Substitutions in a minibinder against a U-box protein from Emiliania huxleyi

Target, a U-box domain-containing protein or one domain of it: SAEEDGSGQVREAGEAQEASPLPEPPEIFVCPITQELMQDPVMATDGHTYERHAVERWFATRLTSPKTGAALDLALLLPNHAMRHQIIEWREAHGWK

Starting binder, 81 residues: DRGRRIIEKVMRRAARAEGELGPAEFQLFIVYLFLKELLRAGLSPEEEEEIAEEFIREIRKRYPEYADEVEEIIREALRRR

Computed backbone of the complex, before any changes:
């Protein structure tokens, strides 16, 4: 079994990537724009939290919600300190870089 | 005058929304409403700064737990003008 596939060794690289059951971050910590774990989470006027540099780039070209498409009238961003701390704790607990 | 009316409107709206929003959403709500009204008023930068200082003092009295962040965001927004 393992030797039959181990001697084939072709599957160890592929399935390791596809079966990444860990360490996937919780969806609430992932930026809707970048699809990556946030490092500087900020809340926009649509009530959603994004990576700061990504939403700043988004607002440089269009003032709409990245998540819903709805028009916004101010490019106002508020740091989400509680989520930032939660993300840091999650990273440390799971060895995420 | 117009500055006082803006501040009173924002503080009234904040009191009605208190407890209906989470902390971050509430802070965003009051800053957003204040800046929207302030910038629509067509005032000089000096007048805007004076009104913003008065607003920050009101926030520090009524919502001291939010005052430092509210101040920082308002000052940054006005600096960009």
């Amino acid at each position: 079994s393992a030797e039959e596939d181990g001697s084939g060794q072709v599957r160890e690289a592929g399935e390791a990537q596809e079966a990444s059951p860990l360490p996937e971050p919780p969806e609430i910590f992932v930026c809707p724009i970048t699809q990556e774990l946030m490092q500087d989470p900020v809340m926009a006027t649509d009530g959603h939290t994004y990576e700061r540099h990504a939403v700043e780039r988004w607002f440089a070209t269009r003032l709409t919600s990245p998540k819903t498409g709805a028009a916004l009238d101010l490019a106002l961003l508020l740091p989400n300190h509680a989520m930032r701390h939660q993300i840091i704790e999650w990273r440390e607990a799971h060895g995420w870089k | 005058d117009r500055g006082r009316r803006i501040i009173e409107k924002v503080m009234r709206r904040a009191a009605r929304a208190e407890g209906e929003l989470g902390p971050a959403e509430f802070q965003l709500f009051i800053v957003y409403l204040f800046l929207k009204e302030l910038l629509r008023a067509g005032l000089s930068p000096e007048e805007e700064e004076e009104i913003a200082e008065e607003f920050i003092r009101e926030i520090r009295k009524r919502y001291p737990e939010y005052a430092d962040e509210v101040e920082e965001i308002i000052r940054e927004a006005l600096r960009r003008r």

The site on the target comprised strand residues M43 and A44, the adjoining loop residue T45, a loop running from D73 to N80, and the helical residues E56 and H81. All structures and binding changes described here were predicted by computation, and none was observed in an experiment.

1. The first mutant changed E to M at position 25 and L to Y at position 28, both in the binder's second helix, and I to V at position 73 in its fourth. It scored below the starting design, which remained the running best. The model could not place either protein reliably on the target, so there were no dependable contacts to explain the difference.

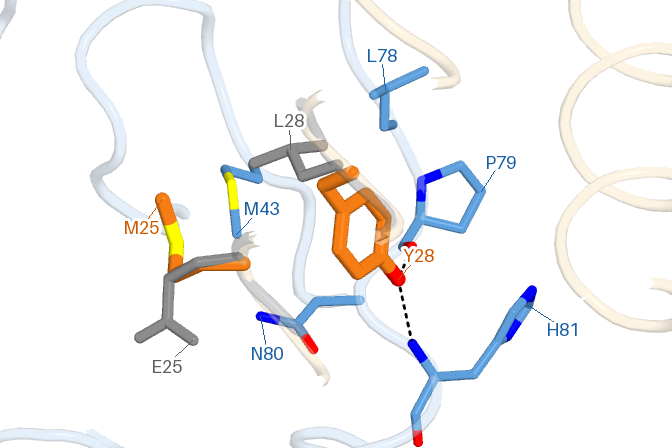
Binder L to Y at position 28 and E to M at position 25 near target M43 and L78 to H81, with the old binder laid onto the new pose, old side chains gray, new ones orange and target residues blue. In every panel, a dashed line is a polar contact in that particular model; the text counts only contacts that most of the models share.

2. Next came A to L at position 24 and L to F at position 35 in the second helix, with E to D at position 69 in the fourth. Computed binding went up, and this mutant became the running best. A well-defined pose appeared, in which binder L24 lay against target M43, L78 and N80, F35 rested on target L76, and D69 formed a hydrogen bond with target H81. Leucine reaches farther than alanine and phenylalanine offers a broad nonpolar face, so both plausibly suited this greasy surface, though the three substitutions shared the credit.

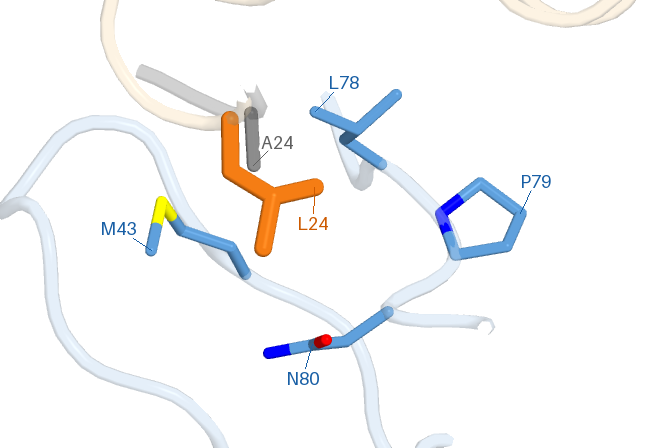
Binder A to L at position 24, with target M43, L78, P79 and N80.

3. Changing V to T at position 31, Y to F at position 32 and E to S at position 72 had a strongly negative predicted effect, and the pose became uncertain. In the running best, binder V31 touched target L76, while Y32 lay over target D73 and L74 and hydrogen-bonded to D73. Threonine put a hydroxyl at a nonpolar contact, and phenylalanine removed one from a polar contact, so either could have hurt. Binder E72, in the fourth helix, had only grazed target H81.

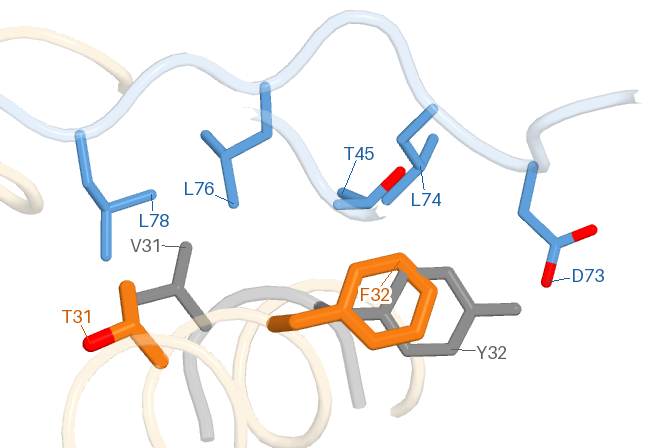
Binder Y to F at position 32 and V to T at position 31, with target T45, D73, L74, L76 and L78.

4. With L to M at position 24, E to L at position 25 and A to K at position 77, predicted affinity was essentially unchanged, and the running best was retained. Methionine covered the same target residues as leucine, M43, L78 and N80, suggesting that either flexible hydrophobic side chain could serve. Binder L25 touched target M43 as the glutamate had. K77, in the fourth helix, leaned on target L76, and binder Q27, L28 and D69 picked up contacts with target L76 or L78, all without net benefit.

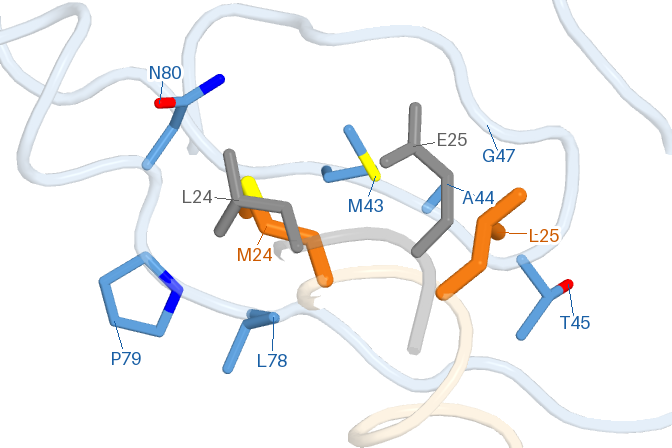
Binder L to M at position 24 and E to L at position 25, with target M43 to T45 and L78 to N80.

5. A mutant with L to I at position 24, K to Y at position 36 and I to G at position 73 scored far below the running best. It had no dependable pose. Tyrosine could not reproduce the salt bridge from binder K36, in the second helix, to target D73. Glycine removed the side chain that had met target L78 and tends to loosen a helix. Isoleucine, branched close to the backbone, may also have fitted differently against target M43, but it was never tested alone.

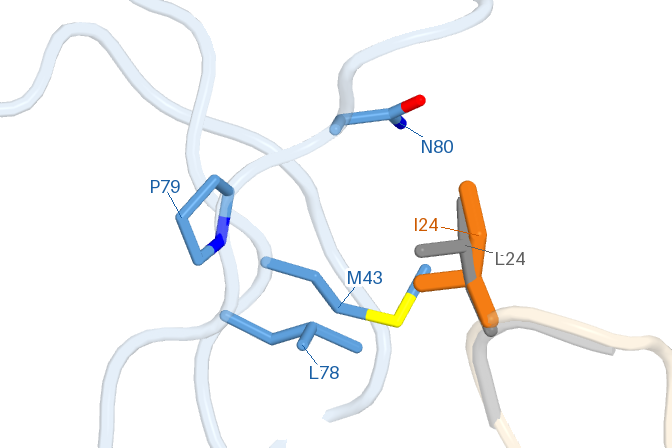
Binder L to I at position 24, with the mutant laid onto the earlier pose beside target M43, L78, P79 and N80.

6. Three substitutions along the second helix, L to F at position 28, Y to R at position 32 and K to A at position 36, sent computed binding sharply down. Again the model could not settle on a placement. Binder L28 had nestled among target M43, A44, T45 and L78, where a rigid ring may have been too bulky. Arginine could in principle have paired with target D73, but it gave up tyrosine's flat ring, while alanine removed the existing salt bridge to that aspartate.

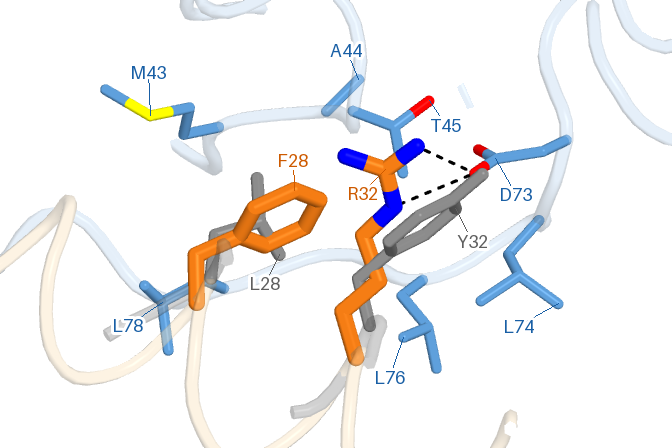
Binder L to F at position 28 and Y to R at position 32, with target M43 to T45, D73, L74, L76 and L78.

7. The next mutant carried Y to H at position 32, I to V at position 73 and A to F at position 77. Predicted affinity was much higher, making this the running best. Binder H32 kept the hydrogen bond to target D73 and the contact with L74, and also reached L76. V73 touched target L76 as well as L78, and F77 covered target L74 and L76, where alanine had scarcely reached L76. All three thus converged on target L76, suggesting that fuller burial of this leucine helped, although their contributions were not separable. Elsewhere, binder Q27 met target L78, E72 formed a salt bridge with target R52, and K36 drew back from target L74.

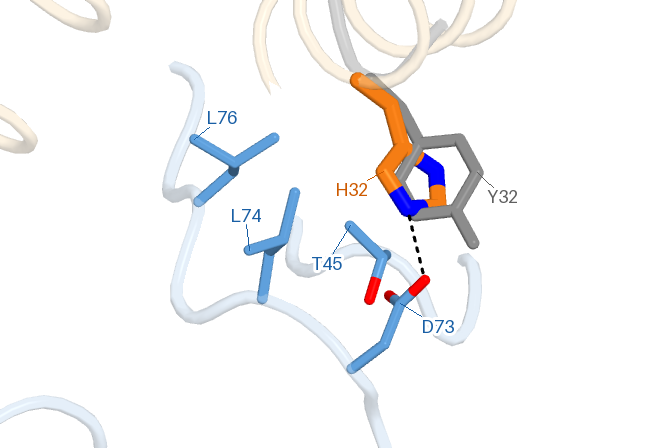
Binder Y to H at position 32, with target T45, D73, L74 and L76.

8. For K to D at position 36, E to Q at position 72 and F to W at position 77, the predicted effect was large and negative. Binder D36 placed a negative charge near target D73, and neutral Q72 lost the salt bridge to target R52. Despite its size, W77 only brushed target L76 and no longer covered L74. Charge repulsion and a poorly seated ring were both plausible causes.

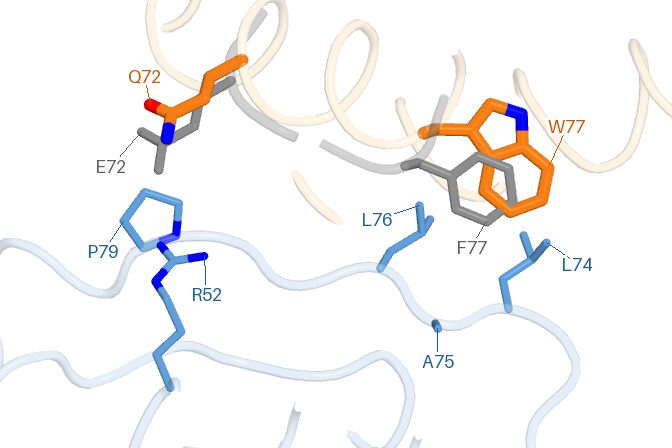
Binder F to W at position 77 and E to Q at position 72, with target R52, L74, A75, L76 and P79.

9. Computed binding went down with L to R at position 24, E to Q at position 72 and V to A at position 73. Binder R24 still touched target M43 and N80 but lost L78, and the smaller A73 kept target L78 but lost L76. Q72 exchanged its salt bridge for contact with target P79 and a hydrogen bond to H81, while binder D69 lost its own bond to that histidine. Thinner coverage of the target's leucines probably outweighed the new contacts.

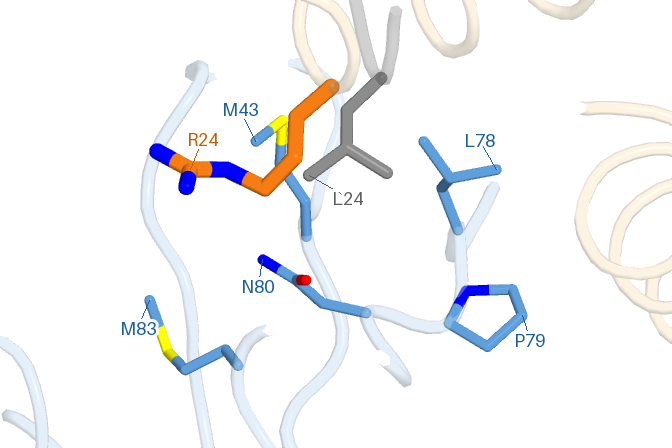
Binder L to R at position 24, with target M43, L78, P79, N80 and M83.

10. Substituting K to P at position 36, D to M at position 69 and E to T at position 76 gave a much lower predicted affinity. No reliable pose remained. Binder K36 had been marginal to the interface by then, but proline may have distorted the second helix. Methionine gave up the hydrogen bond from binder D69 to target H81. Removing binder E76 from beside the like-charged target E56 might have helped, but any benefit was hidden.

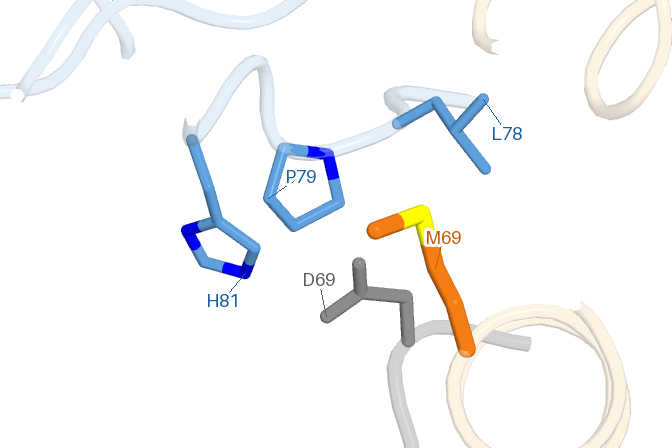
Binder D to M at position 69, with target L78, P79 and H81.

11. On its own, L to D at position 24 scored below the running best. The aspartate stayed against target N80 and gained a hydrogen bond to the backbone of target A82, but it abandoned M43 and L78. The salt bridge from binder E72 to target R52 also disappeared. This single substitution suggested that nonpolar contact at position 24 was worth more than the added hydrogen bond.

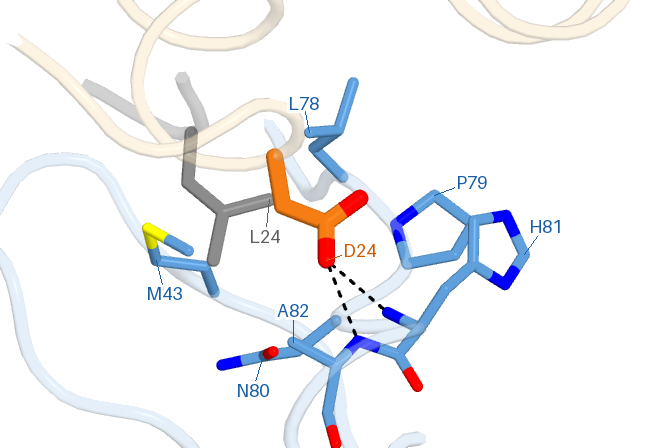
Binder L to D at position 24, with target M43 and L78 to A82.

12. The predicted effect of L to E at position 24, H to Y at position 32 and K to N at position 36 was negative. Glutamate, longer than aspartate, reached target M43 and L78 but lost N80 and brought a charge to a nonpolar patch. Tyrosine preserved the hydrogen bond to target D73 without histidine's contact with L76, and binder N36 remained peripheral. Either of the first two substitutions could have accounted for the decline.

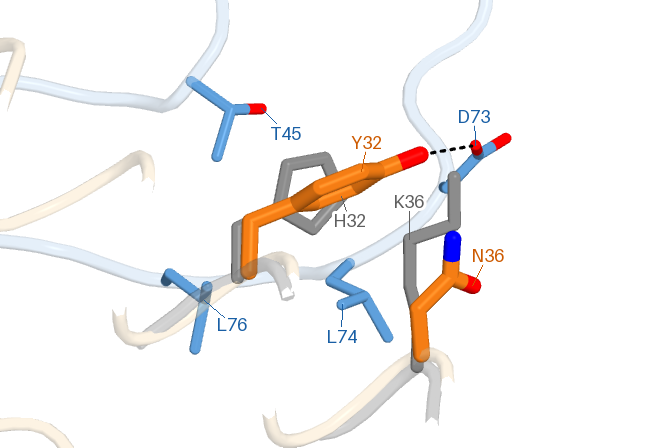
Binder H to Y at position 32 and K to N at position 36, with target T45, D73, L74 and L76.

13. Combining L to K at position 24, F to P at position 77 and R to M at position 80 drove computed binding far down. Binder K24 retained only target M43, and P77 touched target L76 but left L74 uncovered. In the fourth helix, M80 lost the salt bridge that arginine had made with target E56 and found no lasting partner. The losses spanned both helices, so the cause could not be narrowed to one.

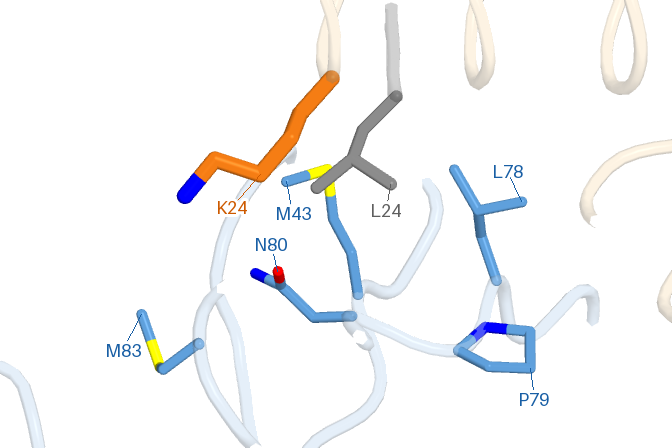
Binder L to K at position 24, with target M43, L78, P79, N80 and M83.

14. A lone substitution, V to P at position 73, scored above the running best and replaced it. The proline ring sat against target L78 and P79, whereas valine had touched L76 and L78. Binder L28 gained contact with target L76, and H32 with target T45. Proline usually strains a helix, but here its compact ring may have allowed a better seating. The gain came despite the loss of binder Q27's contact with target L78, D69's hydrogen bond to target H81 and E72's salt bridge to target R52, so these seemed dispensable in this pose.

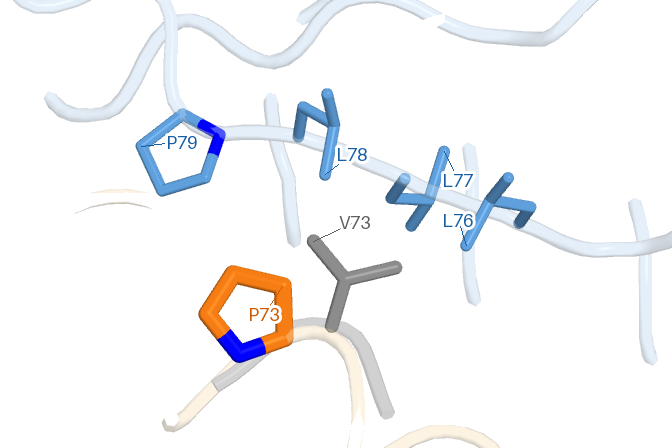
Binder V to P at position 73, with target L76, L77, L78 and P79.

15. Predicted affinity was far lower with V to F at position 31, D to Y at position 69 and R to F at position 80. The model lost confidence in the pose. Large rings may have crowded the places where binder V31 met target L76 and D69 met target H81, and phenylalanine could not replace the charge pairing of binder R80 with target E56.

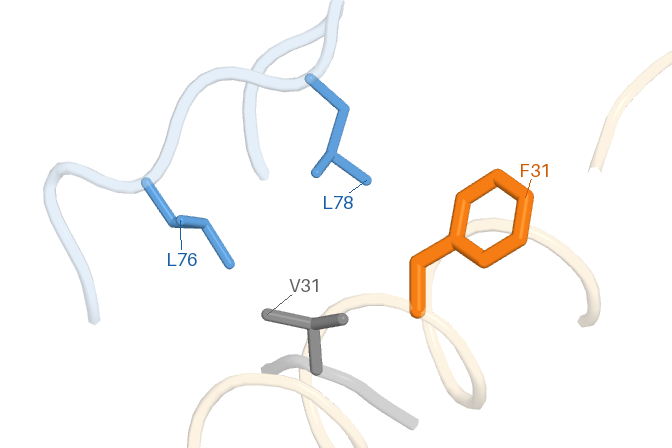
Binder V to F at position 31, with target L76 and L78.

16. Changing only Q to H at position 27, in the second helix, had a strongly negative predicted effect. Both side chains merely skimmed target L78, so the local contacts did not explain it. Farther away, binder P73 lost target P79 and F77 lost target L74, hinting that the fourth helix had shifted.

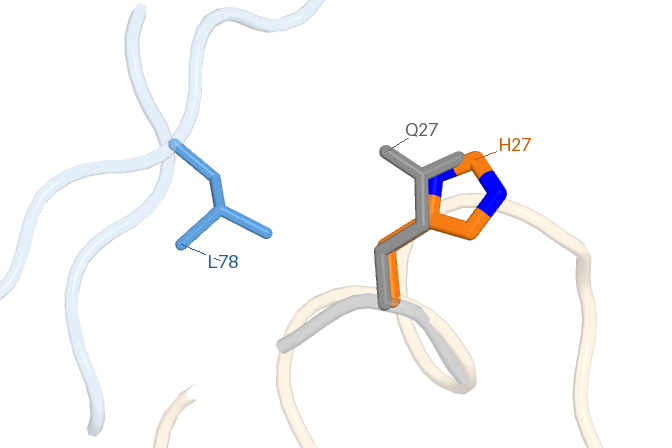
Binder Q to H at position 27, with target L78.

The best design overall was mutant 14, which scored far above the start and had a confidently predicted interface. It carried L24, F35 and D69 from mutant 2, H32 and F77 from mutant 7, and its own P73.

Final binder: DRGRRIIEKVMRRAARAEGELGPLEFQLFIVHLFFKELLRAGLSPEEEEEIAEEFIREIRKRYPEYADDVEEPIREFLRRR

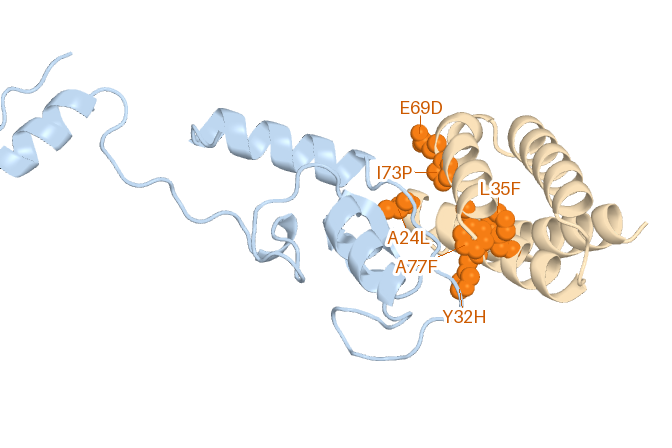
The final complex, with the target pale blue, the binder pale orange and side chains that differ from the start as orange spheres.

The predictions favored a binder that covered target M43, L74, L76 and L78 with well-fitted nonpolar side chains. On the binder's second helix, that meant leucine or perhaps methionine at position 24, L28 against target M43, T45, L76 and L78, and V31 and F35 against target L76. Position 32 suited a ring able to hydrogen-bond to target D73, with histidine in the best design. On the fourth helix, the predictions favored P73 against target L78 and P79, F77 over target L74 to L76, D69 beside target H81, and R80 paired with target E56.

The clearest substitutions to avoid, each tested alone, were aspartate at binder position 24 and histidine at position 27. Other charged residues at position 24, larger rings at positions 28, 31 and 69, tryptophan or proline at position 77, an acid at position 36 and loss of the arginine at position 80 were also disfavored, though only in combination with other substitutions.